A protein surface that mixes hydrophobic side chains with charged groups and exposed backbone poses a problem of desolvation. A partner gains by shielding the nonpolar parts from water, but must compensate the polar groups it buries. The target here, a largely helical portion of the retrovirus-related Pol polyprotein from transposon TNT 1-94 of Pentapetalae, presents such a surface to a three-helix minibinder of 83 residues. All structures and binding effects described are computed rather than measured, and may be mistaken.

Target sequence: MDIDYAIRKDEPPKIIETSTPDQVGLYEKWERSNHLLVMFIKTKISTAIRASVEQYSNVRELLKAIDAQFVISDKALVSTLVMQFSSIKLTGIRGVHDHIMRMRDIAAQLKVLEVEMSETFLVHYILCTLP

Starting binder: SPFSAEDYALARRIMVKFIRANYPELKAEIAASGGLYSEEEVERLKKQFYDKMLSDMRAFYSHFGLPFDEEDFKRVADAIMSL

Computed backbone of the complex, before any changes:
Amino acid sequence: MDIDYAIRKDEPPKIIETSTPDQVGLYEKWERSNHLLVMFIKTKISTAIRASVEQYSNVRELLKAIDAQFVISDKALVSTLVMQFSSIKLTGIRGVHDHIMRMRDIAAQLKVLEVEMSETFLVHYILCTLP
Amino acid sequence: SPFSAEDYALARRIMVKFIRANYPELKAEIAASGGLYSEEEVERLKKQFYDKMLSDMRAFYSHFGLPFDEEDFKRVADAIMSL
Repeated sequence: MDIDYAIRKDEPPKIIETSTPDQVGLYEKWERSNHLLVMFIKTKISTAIRASVEQYSNVRELLKAIDAQFVISDKALVSTLVMQFSSIKLTGIRGVHDHIMRMRDIAAQLKVLEVEMSETFLVHYILCTLP
Repeated sequence: SPFSAEDYALARRIMVKFIRANYPELKAEIAASGGLYSEEEVERLKKQFYDKMLSDMRAFYSHFGLPFDEEDFKRVADAIMSL
């Protein structure tokens, strides 16, 4: 089952009387995928957010609307996490493991906020924070 | 596999949004308690939230025929609850 089809594809042209069987099949595949995803998302999110996104029947627009709920708070969080990540230095000779884990934890938080650093960059930068 | 790297990335993005869409209610409840919740009660509530999200994500991945990476789920949930 190609259940993520509606996420990756725009809504195909609506079915009209001149639509070909291939066009009908494509639209029905997209519509089925879209309906299932929209219903799953709407039934599983909190009621506070659900009220603000209930009008959206297209999964791509629904996901964008969910993102919009967090734009201001995400900007503030990203700024704080980048500041913390860029300023951390190992200030003693103990706790190298905990220091690395702390930096990787901040990187994980940035990743869920869609700010991703490559593993190569992370390794290099963390080494630069060591005495 | 019929799923591309992009399909897995999209499923993971949905998972992240799902957890993020549900966590603010718990966070607000803990904050509104004014310290009435002990540290143990806060951890219990976070555990309950984690278990509920895990159950919902297992259902999501299973329903759509996607392989579910529970270790990645743990990393994402921990990161979101640390925000």

Each mutant is compared with the parent, meaning the best design up to that point.

Leu83Gln, at the binder's C-terminus, is predicted to destabilize the complex. The leucine rests against target Leu77, Gln109 and Leu113, whereas the mutant cannot be placed reliably. A polar amide is probably a poor partner for the target's leucines.

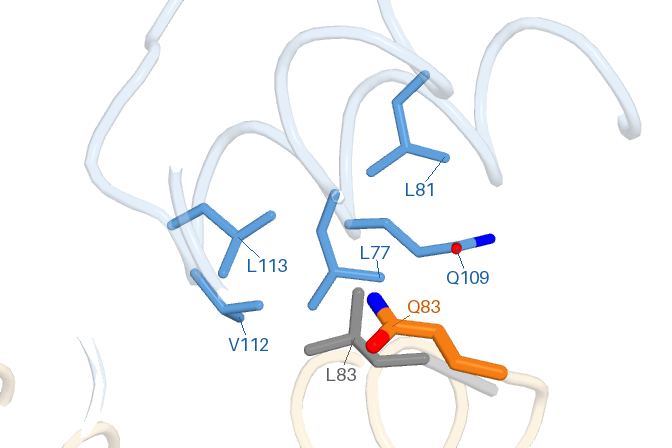
Leu83Gln overlaid on the parent's pose, with the old side chain gray, the new one orange, and target residues including Leu77, Gln109 and Leu113 blue. Dashes in these pictures mark polar contacts in a single prediction; the text counts only contacts that most of the models share.

Phe18Gln, in helix 1, is predicted to be harmful. The parent's ring lies against target Phe40 and Lys44. No dependable arrangement emerges with glutamine, which suggests that this position needs a nonpolar side chain.

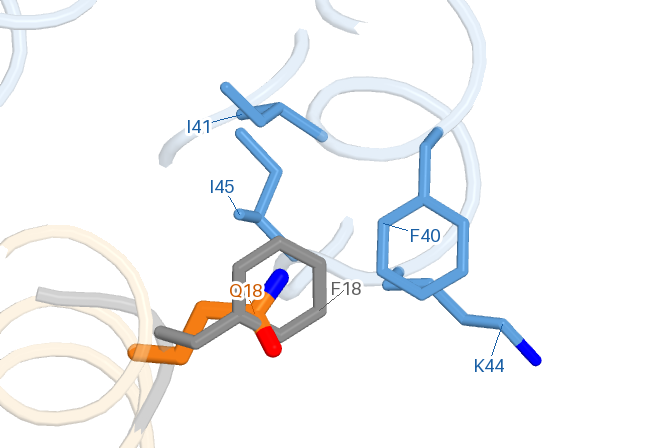
Phe18Gln overlaid on the parent's pose, near target Phe40, Ile41, Lys44 and Ile45.

Phe18Ile, at the same position, is expected to enhance affinity greatly. Isoleucine keeps the contacts with target Phe40 and Lys44 and adds Ile41, while binder Ile14 shifts from target Ile7 to Ile41. A compact, branched side chain may fit better than the ring while preserving the hydrophobicity that glutamine lacks. This mutant becomes the parent.

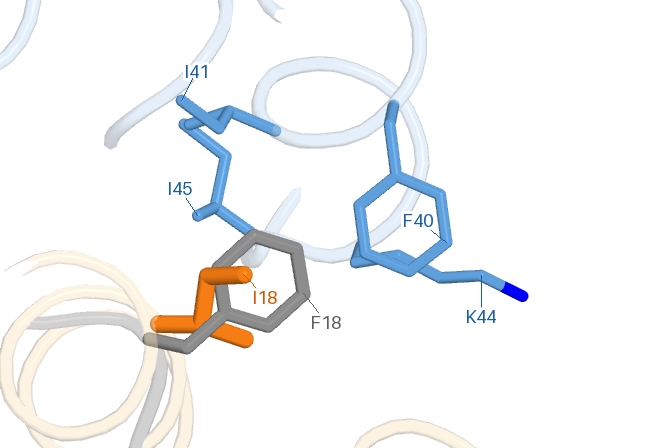
Phe18Ile beside target Phe40, Ile41, Lys44 and Ile45.

The mutant combining Arg20Leu in helix 1 with Phe60Arg in helix 2 is predicted to bind far worse. In the parent, Arg20 leans on target Phe70 and forms a salt bridge with Asp74, while Phe60 meets target Phe40. The mutant has no trustworthy placement. Either the loss of an ion pair or a new charge in a hydrophobic patch could be responsible.

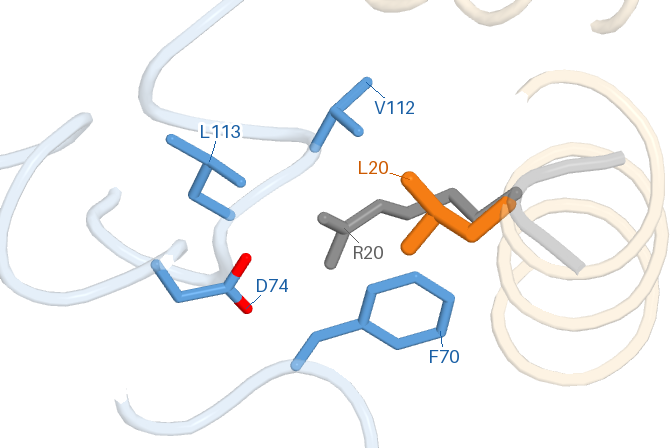
Arg20Leu overlaid on the parent's pose, near target Phe70 and Asp74.

Together, Asn22Trp in helix 1 and Phe64Met in helix 2 are predicted to destabilize the complex severely. Asn22 hydrogen-bonds to the backbone of target Lys44 and Ser46, and tryptophan covers that stretch without making those bonds. Methionine retains target Ile3 but exchanges Leu37 for Asp4. Unsatisfied backbone groups are a plausible cost, although the edits cannot be judged separately.

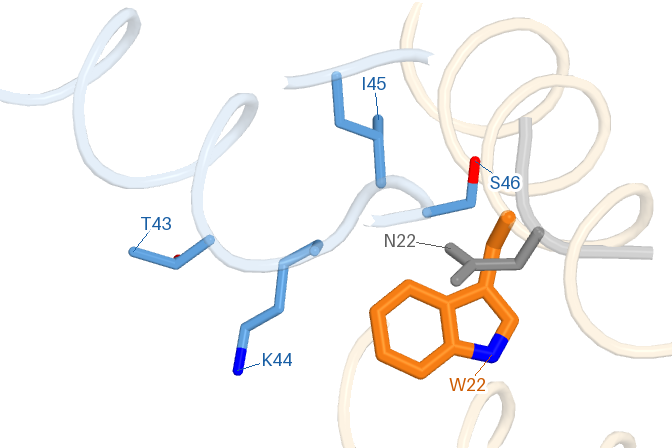
Asn22Trp beside target Lys44, Ile45 and Ser46.

Leu10Glu in helix 1, paired with Ile80Tyr in helix 3, is expected to reduce affinity sharply. Glutamate stays against target Ile7, setting a carboxylate beside hydrocarbon, and tyrosine fails to maintain the isoleucine's contact with target Val112. The salt bridge from binder Lys17 to target Glu114 also disappears. Both edits may contribute.

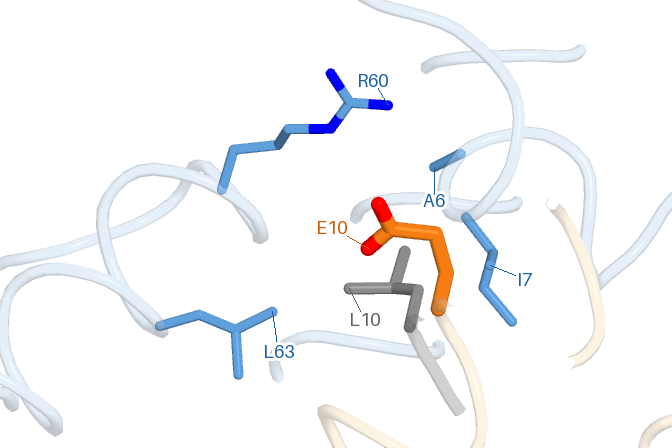
Leu10Glu with target Ala6, Ile7, Arg60 and Leu63.

Combining Lys17Tyr in helix 1 with Phe64Glu is predicted to be very harmful. The lysine forms salt bridges with target Asp67 and Glu114; tyrosine hydrogen-bonds to Asp67 but offers no countercharge. Glutamate, meanwhile, lies against the nonpolar target residues Ile3 and Leu36. Each looks like a chemical mismatch, and their shares are unknown.

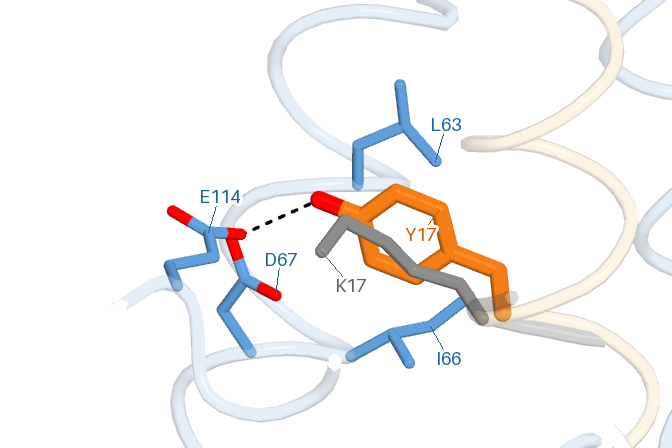
Lys17Tyr among target Leu63, Ile66, Asp67 and Glu114.

Leu66Ile, in the loop after helix 2, is predicted to be harmless but brings no gain. Either isomer only grazes target Ile7, so branching probably matters little here. The parent keeps its leucine.

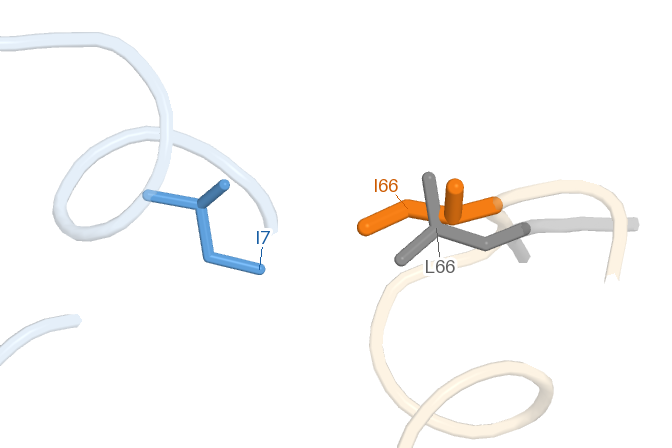
Leu66Ile near target Ile7.

With His63Phe and Phe64Val, neighbors in helix 2, the binder is predicted to bind better. Histidine scarcely reaches target Ile3, whereas the new phenylalanine engages both Ile3 and Phe40. Valine meets target Ile7 in place of Ile3 and Leu37, and binder Ile18 relinquishes target Phe40. Moving the phenyl ring by one position may cover this patch more effectively, but the credit belongs to the pair. Both edits are carried forward.

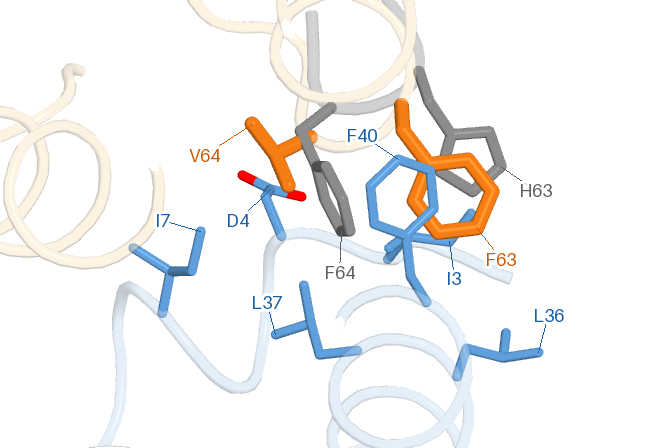
His63Phe and Phe64Val with target Ile3, Ile7, Leu36, Leu37 and Phe40.

Arg20Trp with Asn22Trp is expected to reduce affinity greatly. The edits remove the side chains that pair with target Asp74 and bond to the backbone of Lys44 and Ser46. Lost polar interactions and added bulk are both reasonable explanations, but the mutant's placement is too uncertain to assign contacts.

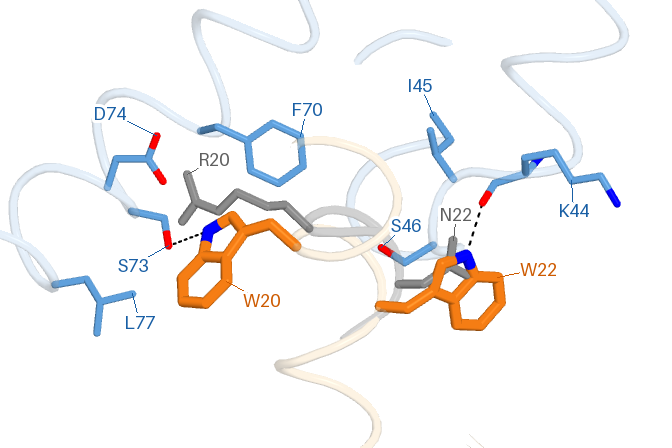
Arg20Trp and Asn22Trp with target Lys44, Ser46, Phe70 and Asp74.

Asp56Met, in helix 2, is predicted to destabilize the complex. Methionine still lies along target Lys44 but cannot reproduce the aspartate's salt bridge. The charge appears to matter, and a new ion pair between binder Asp7 and target Arg8 does not make up the difference.

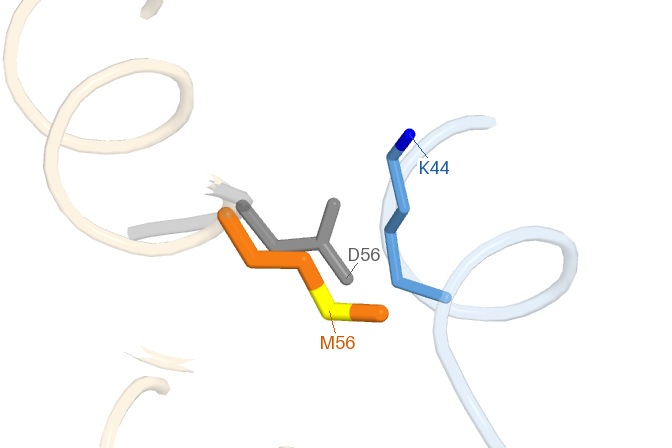
Asp56Met beside target Lys44.

Asn22Leu alone is predicted to be very harmful. Leucine is close to asparagine in size, but its side chain cannot hydrogen-bond to the target backbone at Lys44 and Ser46, and no reliable bound arrangement is found. This isolated edit points to the amide as the important feature.

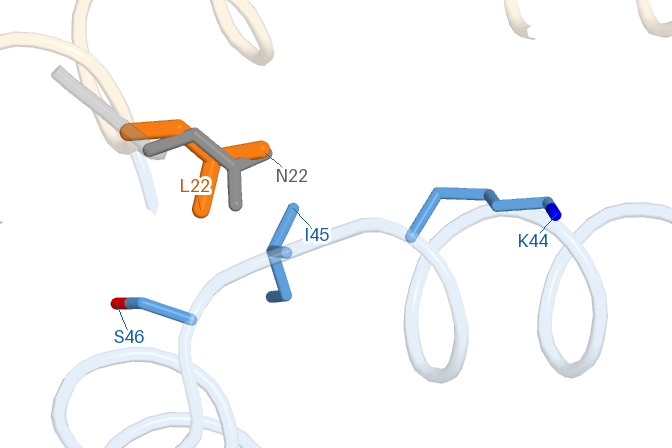
Asn22Leu overlaid on the parent's pose, near target Lys44, Ile45 and Ser46.

Asp7Val, early in helix 1, is expected to leave affinity about the same. Aspartate touches target Ile7 and Arg8, while valine retains only Arg8. The position seems tolerant, and the parent stands.

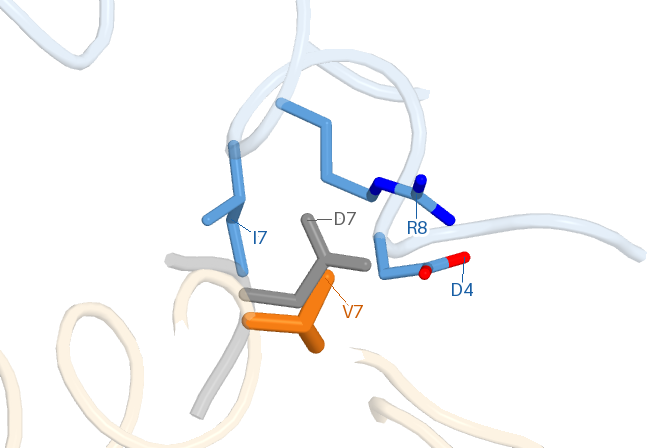
Asp7Val with target Asp4, Ile7 and Arg8.

In the N-terminal loop, Phe3Asp is predicted to be neutral. The ring's contacts with target Asp4 and Arg8 vanish, and aspartate finds no lasting partner. Binder Asp7 gains a salt bridge to target Arg8, perhaps offsetting the loss. The edit is not retained.

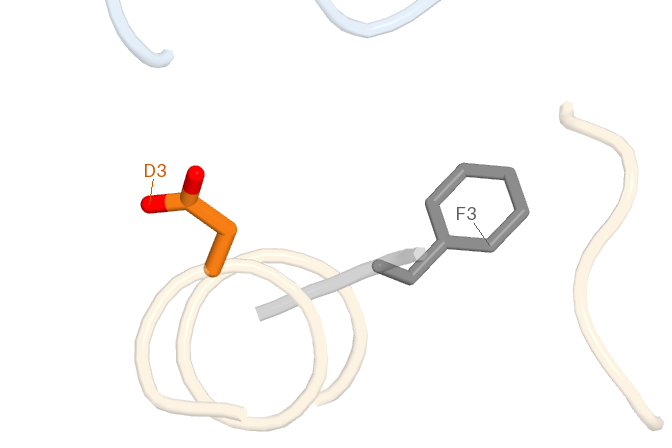
Phe3Asp with the parent overlaid on the mutant's pose and no target residue close enough to draw.

The Glu25Ala mutant, altered in helix 1, is predicted to bind about as well as the parent. Both side chains merely brush target Ser46, consistent with a peripheral position. The parent is unchanged.

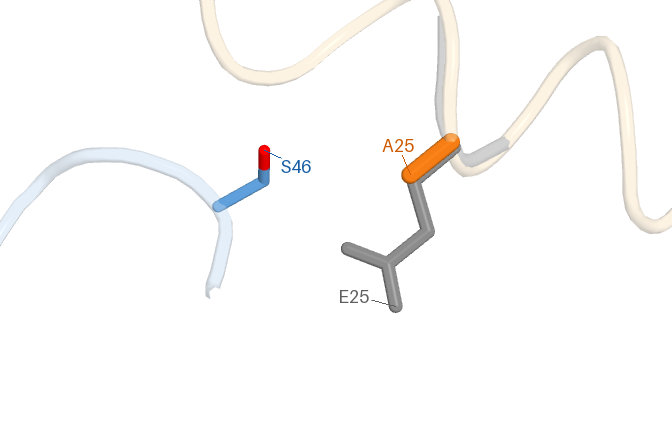
Glu25Ala near target Ser46.

Phe60Trp is predicted to stabilize the complex. The larger ring preserves the contact with target Phe40 and extends to Leu37, while binder Ala59 also settles against Phe40. Broader coverage of this hydrophobic helix face probably explains the gain, even though binder Ile18 loses touch with target Ile41. The edit joins the parent.

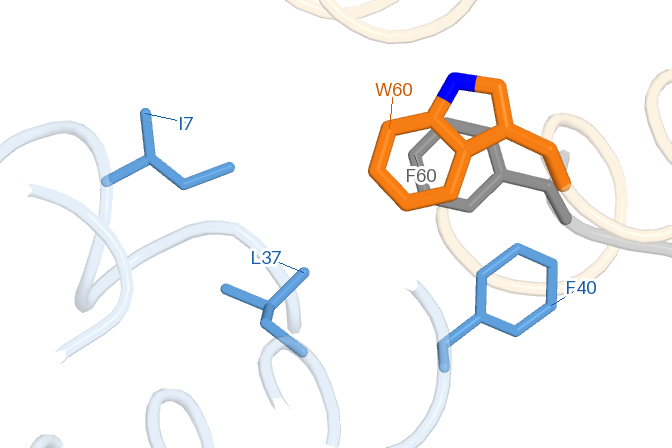
Phe60Trp with target Ile7, Leu37 and Phe40.

Asp56Ala and Ala59Gly, both in helix 2, are together expected to reduce affinity. The salt bridge to target Lys44 is lost, and glycine hardly reaches target Phe40. The result agrees with the earlier removal of the charge at position 56, although glycine may also weaken the helix.

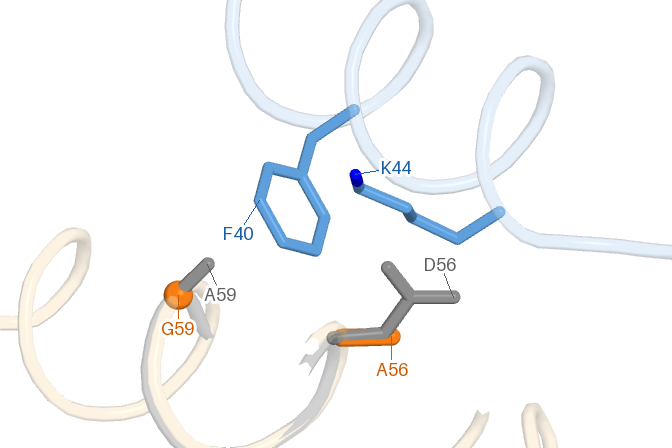
Asp56Ala and Ala59Gly beside target Phe40 and Lys44.

A mutant carrying Asn22His and Leu83Phe is predicted to bind far worse. Histidine only skims target residues 44 to 46, without the backbone hydrogen bonds. Phenylalanine keeps the leucine's partners and adds target Val112. Given the Asn22Leu result, position 22 is the likelier cause, but the effect of Phe83 alone is unknown.

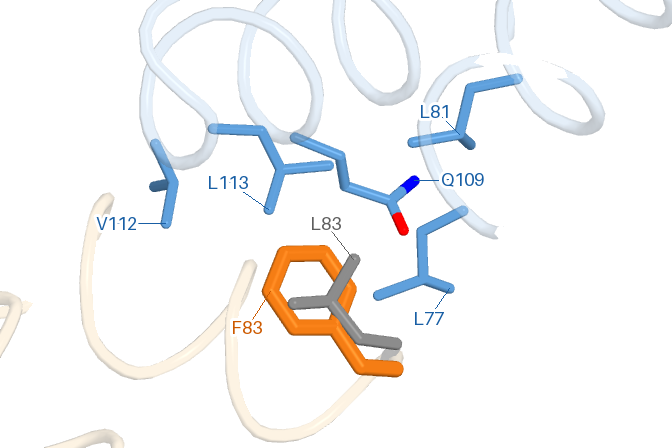
Leu83Phe among target Leu77, Gln109, Val112 and Leu113.

The best design of the series carries Phe18Ile, Phe60Trp, His63Phe and Phe64Val, and is predicted to bind far better than the starting binder, with a confidently modelled interface.

Final binder: SPFSAEDYALARRIMVKIIRANYPELKAEIAASGGLYSEEEVERLKKQFYDKMLSDMRAWYSFVGLPFDEEDFKRVADAIMSL

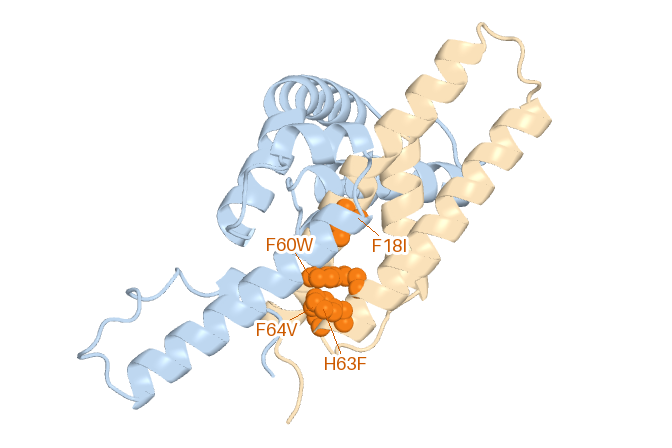
The final complex, with the target pale blue, the binder pale orange and the side chains that differ from the start as orange spheres.

For this target, the predictions favor hydrophobic side chains of well-chosen shape along the helix bearing Leu36, Leu37, Phe40 and Lys44. On the binder, that means isoleucine at 18, tryptophan at 60, and phenylalanine at 63 together with valine at 64. Size is no general guide, since the preferred side chain is smaller than phenylalanine at 18 and larger at 60. Binder Ile80 and Leu83 cover a second patch around target Leu77, Val112 and Leu113.

Among polar groups, the predictions favor binder Asn22 for the backbone of target Lys44 and Ser46, and binder Asp56 for the charge of Lys44. They also support keeping binder Lys17 and Arg20 opposite the target's acidic residues, though that evidence comes only from paired edits. Binder positions 3, 7, 25 and 66 tolerate the substitutions tried. The changes to avoid are polar side chains at hydrophobic contacts such as 18 and 83, and edits that give up the hydrogen bonds at 22 or the salt bridge at 56 for nonpolar contact alone.